# Mutating a nanobody against an Amycolatopsis nitroreductase

The target is a deazaflavin-dependent oxidoreductase of the nitroreductase family, from Amycolatopsis.

Target sequence: MDVRAMNAEMTAKLIDAPAEPPPEGGYALRVVETRGRRTGEPRRVPLAVVARDGGQYLVSPVRDRDWVENLLATPECALLSDGRREECRADPAGGGEAAGVVAAYLAAMSVPWAIRAFPVPQDATPAQILEHLPGMAVFRLSTVDTR

The site combines the N-terminal helix, strand and loop residues, and a later stretch of helices and loops. Our binder is a 126-residue nanobody, numbered sequentially rather than by an antibody scheme.

Starting sequence: QVQLVESGGGLVQAGGSLRLSCAASGRSVSSFDMGWFRQAQGKEREFVATIVWSDGRTYYTNSVKGRFTISRDDATNTVYLQMNSLKPEDTAIYYCAAYKAPDDVEVAGPGVKMYWGQGTQVTVSS

The two are predicted to dock like this:
Amino acid sequence: MDVRAMNAEMTAKLIDAPAEPPPEGGYALRVVETRGRRTGEPRRVPLAVVARDGGQYLVSPVRDRDWVENLLATPECALLSDGRREECRADPAGGGEAAGVVAAYLAAMSVPWAIRAFPVPQDATPAQILEHLPGMAVFRLSTVDTR
Amino acid sequence: QVQLVESGGGLVQAGGSLRLSCAASGRSVSSFDMGWFRQAQGKEREFVATIVWSDGRTYYTNSVKGRFTISRDDATNTVYLQMNSLKPEDTAIYYCAAYKAPDDVEVAGPGVKMYWGQGTQVTVSS
């Protein structure tokens, strides 16, 4: 089974399902809609949204994924669930904030292949994570006021 | 064509220890990640521990860290779960699992093909 088919299947399952907010220190799955860097067309991907210290975050174990590049080019995005659309902005996070988010992700994630993709052990300290952050991506989500 | 046979379950008092074993056989099984999941009555099956086939890295769910240890004997393709300091909350059917982690996954999701054993009951009495 290829990754694109897996992502499409999960997207279909999540997009209309009721969704509770991610618990503090945990995560919830959401469909994130980005804009394609080259085409400008909407792209949808199922991602974990991590909650920490009152913020919500997206995490990638590797920087060179399509959705990461899309957000770097166009930070406006949307969370889709329960037939609804929440407009958001995803700004890169770094330093201790990002390292803490990665640590929270690794501690809470219950899907072994998601954890396996990270270049650090599951019990890595924030200092160890900091050394590897350039190869990863962390985004802080904020709600966008619309008119 | 992967077969998994668990053993080592049973009844134990809180604070006690058990060691589960899972013998794996089948085509290319030496290149599968292996792990343990558990299912308590009335709950969904949950991840417990896994060991990566290529480098032996281990991952644990938070509630068992420091108490459970997963290990693998590559010569026999047998995976073990050493369970120490057992609590009544650890009572569940424990399933051995084998899977090929996807190489290029955008997201955590349940779409990976899993091979399962038949399960072994662990009961921890207070």

Initially, binder CDR2 lies against target Ile115, Arg116 and Gln122, while CDR3 gathers around target Trp113. All structures and binding outcomes here are computer predictions, not measurements.

## Y59H + Y99I + V105A

Binder Tyr59 packs against target Ile115, Arg116 and Gln122. In CDR3, Tyr99 contacts target Pro112 and Trp113, and Val105 also meets Trp113. Predicted affinity improves greatly, making this variant the running best.

His59 keeps the tyrosine's partners, while Ile99 and Ala105 only graze the target. The pose shifts, and the backbone of binder Glu106 now hydrogen-bonds to target Trp113. Smaller side chains may let CDR3 settle better, though no mutation can be credited individually.

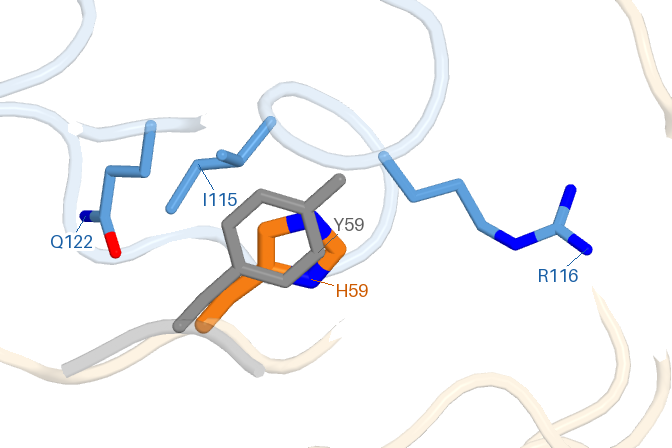
Y59H beside target Ile115, Arg116 and Gln122, with the old side chain gray, the new one orange and target residues blue. Each close-up shows one of several predicted models, with close polar atoms joined by dashes; the text follows the consensus of the predictions, so the two can differ.

## V52P + T58I + D104N

Binder Val52 rests on target Arg116, while Thr58 and Asp104 brush target Gln122 and Arg65, respectively. Per the model, these mutations probably lower affinity sharply.

No reliable pose emerges. Proline, which restricts the backbone and removes its amide hydrogen, could distort CDR2.

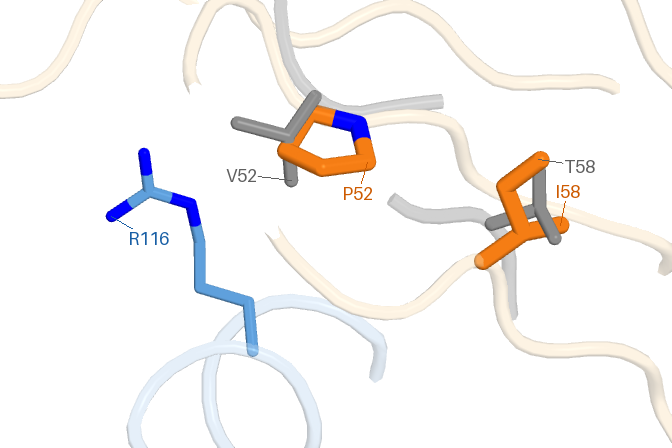
V52P and T58I overlaid on the earlier pose, near target Arg116.

## T50I + D104Y + G109A

Binder Thr50 packs against target Pro112, with Asp104 skimming target Arg65 and Gly109 skimming target Trp113. Grafting these mutations onto the running best greatly loosens its predicted grip.

The model cannot place this variant confidently. Every substitution adds bulk, so crowding is plausible.

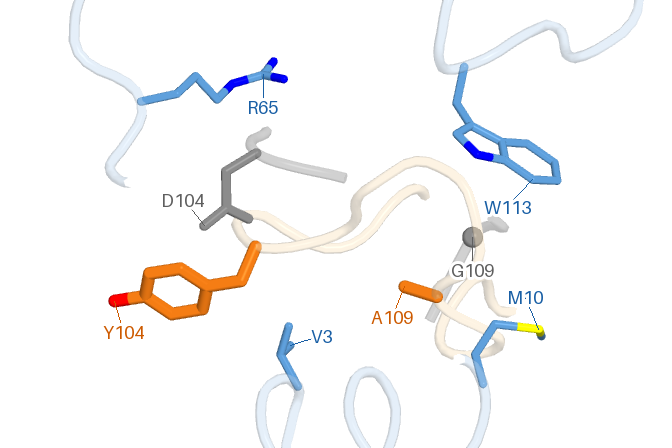
D104Y and G109A overlaid on the earlier pose, with target Val3, Met10, Arg65 and Trp113.

## D33K + E106L + P110S

Binder Asp33 forms a salt bridge with target Arg116, and Pro110 contacts target Met6. Binder Glu106 pairs with target Arg65, hydrogen-bonds to Trp67 and packs against Val45 and Leu47. With these mutations, the binder is expected to grip far worse.

Its position is uncertain, but the chemistry suggests a cause: lysine would repel the target's Arg116, and leucine cannot replace glutamate's polar interactions.

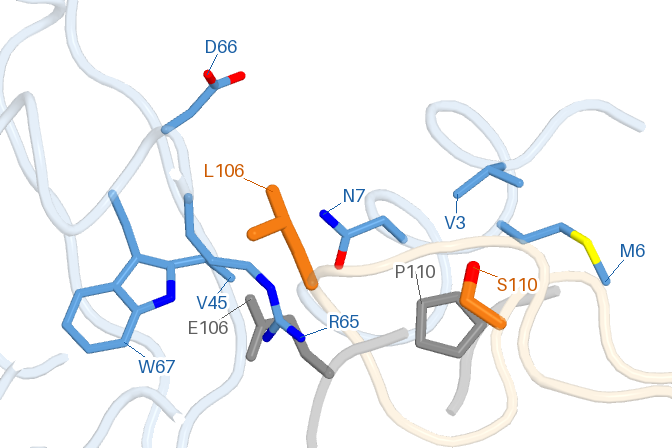
E106L and P110S overlaid on the earlier pose, near target Met6, Val45, Arg65 and Trp67.

## D104I + G111D

Binder Asp104 and Gly111 lie at the fringe, lightly touching target Arg65 and Met6, respectively. Benchmarked against the running best, this variant ranks far lower for predicted binding.

There is no dependable complex to inspect. Losing glycine's flexibility might disturb CDR3, but such faint contacts explain little.

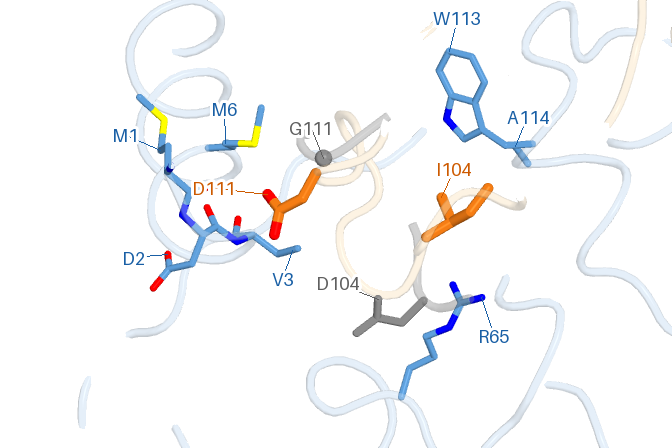
D104I and G111D overlaid on the earlier pose, near target Asp2, Met6 and Arg65.

## D103Q + P110L + V112Y

Binder Asp103 grazes target Arg65, Pro110 meets target Met6, and Val112 leans on target Trp113. Versus the running best, this variant is predicted to be much the weaker binder.

The pose is unresolved. Leucine and tyrosine may be too large for the space between the target's N-terminal helix and Trp113.

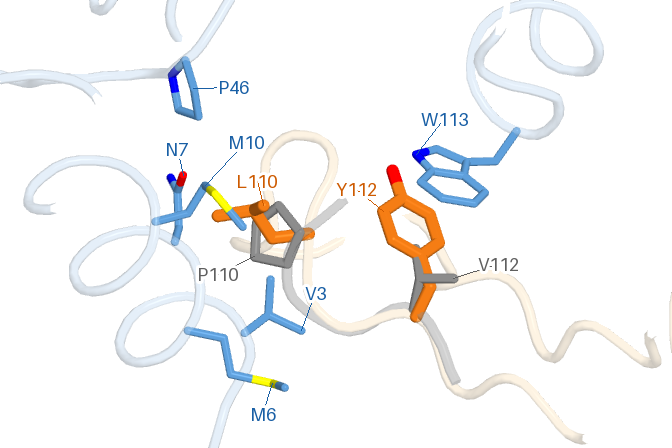
P110L and V112Y overlaid on the earlier pose, near target Met6, Met10 and Trp113.

## D33W + V52W + D104Q

Binder Asp33 and Val52 both contact target Arg116, the aspartate through a salt bridge, while Asp104 brushes target Arg65. Computed affinity falls steeply relative to the running best.

No convincing arrangement is found. The tryptophans could crowd the target's Arg116 while depriving it of its acidic partner.

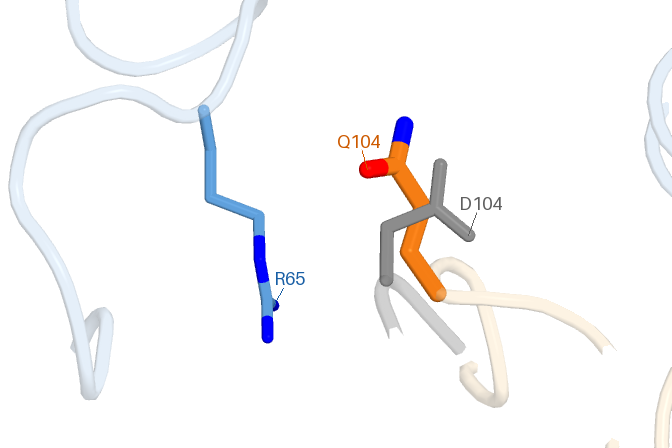
D104Q overlaid on the earlier pose, beside target Arg65.

## R57K + P110D

Binder Arg57 hydrogen-bonds to the backbone of target Arg116, despite their like charges, and Pro110 sits against target Met6. Per the model, this pair probably costs a great deal of affinity.

The docking is unreliable. Lysine keeps the charge but lacks arginine's broad hydrogen-bonding group, and aspartate may suit a methionine neighbour poorly.

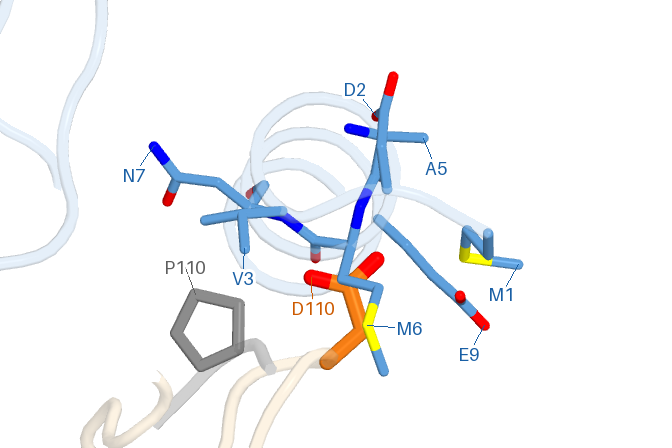
P110D overlaid on the earlier pose, near target Asp2, Met6 and Glu9.

## G109P + G111T

These binder glycines only skim the target, Gly109 at Trp113 and Gly111 at Met6. Grafting in the replacements weakens the modelled grip drastically.

The variant finds no settled pose. CDR3 may need backbone angles here that proline or a branched residue cannot easily adopt.

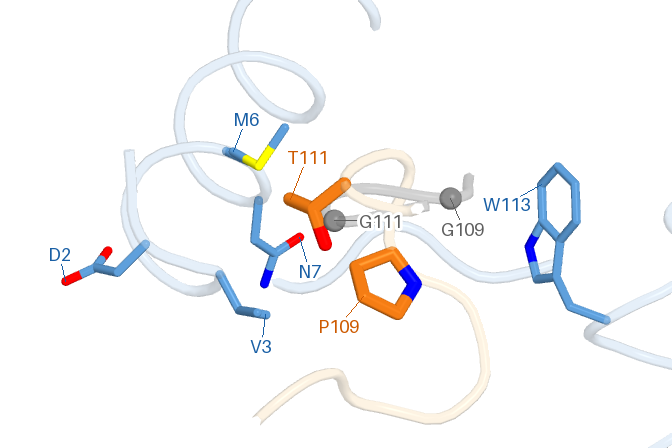
G109P and G111T overlaid on the earlier pose, near target Met6, Asn7 and Trp113.

## A105V + V112A

Binder Ala105 lightly touches target Arg65 and Trp113, and Val112 packs against that tryptophan. With this pair, the binder is predicted to hold on far less well.

No trustworthy pose results. Val105 was compatible with a pose in the starting design, which casts some suspicion on the loss of packing from trimming Val112.

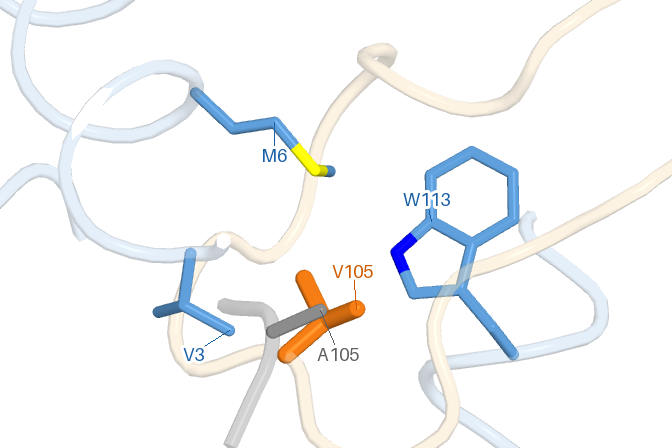
A105V with target Val3, Met6 and Trp113.

## T50L + E106M + P110I

Binder Thr50 contacts target Pro112, Glu106 bonds with target Arg65 and Trp67, and Pro110 rests on target Met6. Benchmarked against the running best, the variant's computed binding is far poorer.

Its placement is doubtful. Methionine, like leucine earlier, removes the carboxylate at binder position 106, a plausible shared cause.

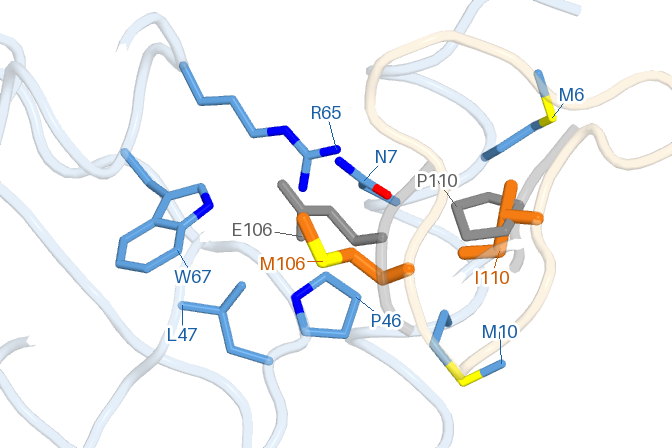
E106M and P110I near target Met6, Leu47, Arg65 and Trp67.

## D104N + A108S + P110A

Binder Asp104 grazes target Arg65, Ala108 packs against target Met10 and Pro46, and Pro110 against target Met6. Versus the running best, this variant is predicted to be the stronger binder, and it takes over.

Asn104 remains peripheral, Ser108 keeps target Pro46, and Ala110 has no consistent partner. The backbone of binder Ala105 gains a hydrogen bond to target Arg65, perhaps because CDR3 relaxes. Evidently Pro110 is replaceable, and D104N alone is unlikely to explain the earlier loss alongside V52P + T58I.

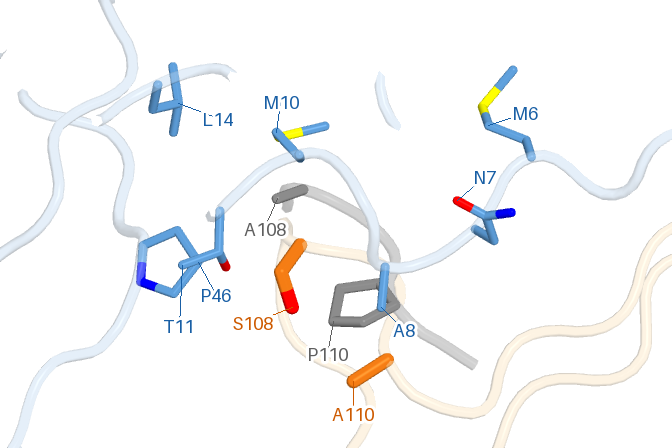
A108S and P110A near target Met6, Met10 and Pro46.

## A105W + M114Y + Y115L

Binder Ala105 and Met114 pack against target Trp113, and the alanine's backbone bonds to target Arg65. Binder Tyr115 has no lasting target contact. Predicted affinity drops far below the running best.

Tyr114 retains the tryptophan contact, and Leu115 stays uninvolved. Trp105 instead meets target Met6, giving up both earlier interactions, and binder Ser108 loses target Pro46. The large ring probably displaces CDR3.

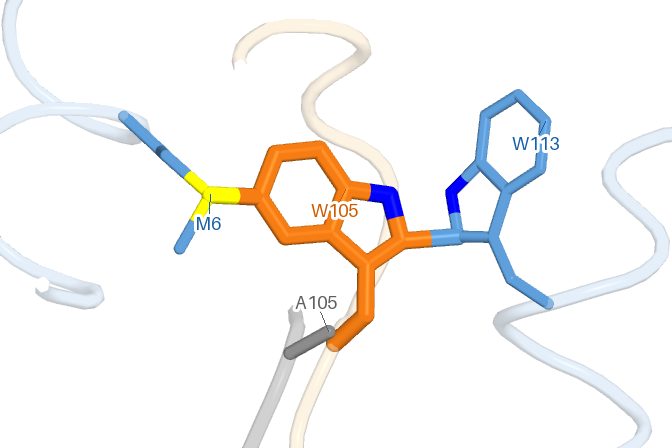
A105W beside target Met6 and Trp113.

## V52L + D103H

Binder Val52 packs against target Arg116, which binder Asp103 only brushes. Per the model, these mutations probably boost affinity, and both carry forward.

Leu52 reaches target Ile115 as well as Arg116, and His103 packs against target Ala117. Binder Arg57 gains a hydrogen bond to the target's Val120 backbone and contact with Pro121, while binder His59 picks up target Leu106. Leucine's extra reach may help seat CDR2, though its effect is not isolated.

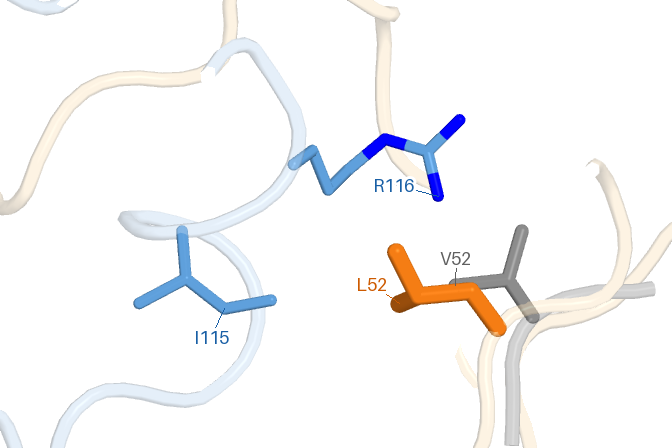
V52L beside target Ile115 and Arg116.

## L52V + H59Y + H103D

Binder Leu52 covers target Ile115 and Arg116, and His103 meets target Ala117. Binder His59 packs against target Leu106, Ile115 and Gln122 and hydrogen-bonds to the Met109 backbone. Grafting these reversions onto the running best greatly loosens its predicted grip.

Val52 hardly reaches the target, Tyr59 loses target Leu106 and Met109, and binder Arg57 loses target Val120 and Pro121. Asp103 forms a salt bridge with target Arg116, which does not compensate. This variant is the previous running best plus H59Y, and its drop exceeds the last gain, suggesting that histidine itself matters.

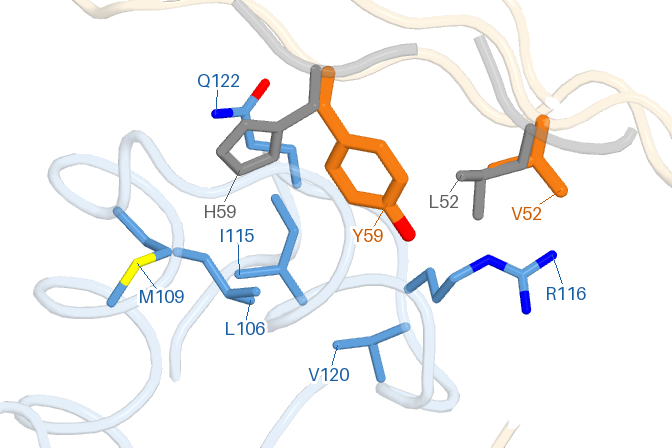
H59Y and L52V near target Leu106, Met109, Ile115, Arg116 and Gln122.

## L52I + S108P

Binder Leu52 lies on target Ile115 and Arg116, and Ser108 on target Pro46. With these mutations, the binder is expected to grip much worse.

No credible pose remains. Proline may strain CDR3, or isoleucine may fit less well than leucine, and the pair cannot separate these explanations.

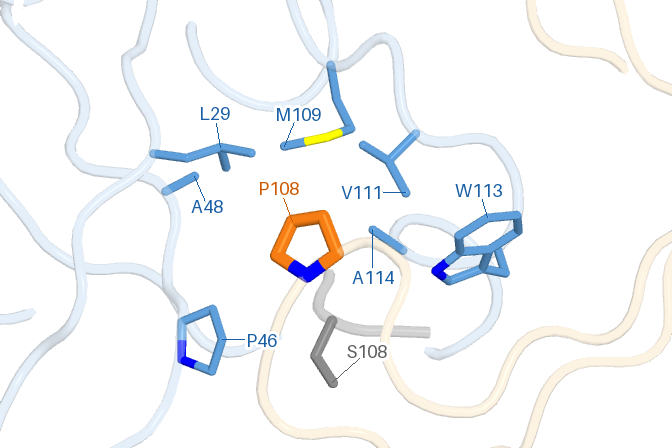
S108P overlaid on the earlier pose, near target Leu29, Pro46 and Trp113.

## What the target wants

The best design overall carries V52L + Y59H + Y99I + D103H + D104N + V105A + A108S + P110A. Its modelled interface is confident, and its predicted binding is far better than at the start.

Final sequence: QVQLVESGGGLVQAGGSLRLSCAASGRSVSSFDMGWFRQAQGKEREFVATILWSDGRTHYTNSVKGRFTISRDDATNTVYLQMNSLKPEDTAIYYCAAIKAPHNAEVSGAGVKMYWGQGTQVTVSS

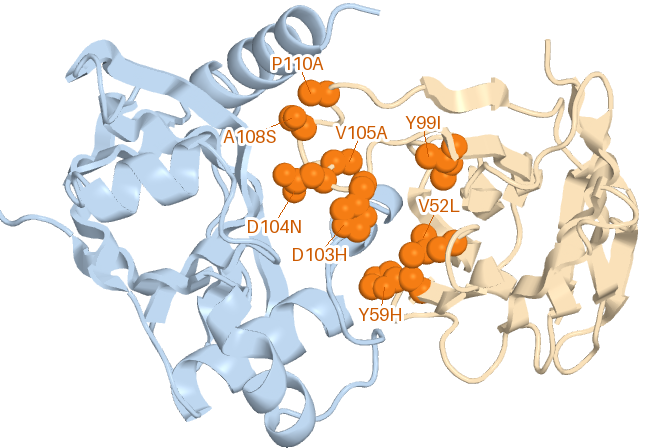
The final complex, with the target pale blue, the binder pale orange and side chains that differ from the start as orange spheres.

The predictions favor nonpolar packing on target Pro112, from binder Phe37, Phe47, Thr50 and Ile99, and on target Trp113, from binder Ala105, Val112 and Met114. Target Arg116 suits an acid at binder position 33 and a leucine at 52. Binder Arg57 and His59 supply hydrogen bonds to the target backbone, while Asn104 and Glu106 offer polar partners to target Arg65 and Trp67.

They also favor small residues at binder positions 105, 108 and 110, and glycines at 109 and 111. They argue against new prolines, bulky additions around target Trp113, and replacing binder Asp33 or Glu106. Because mutations always came in groups, these preferences for single positions remain inferences.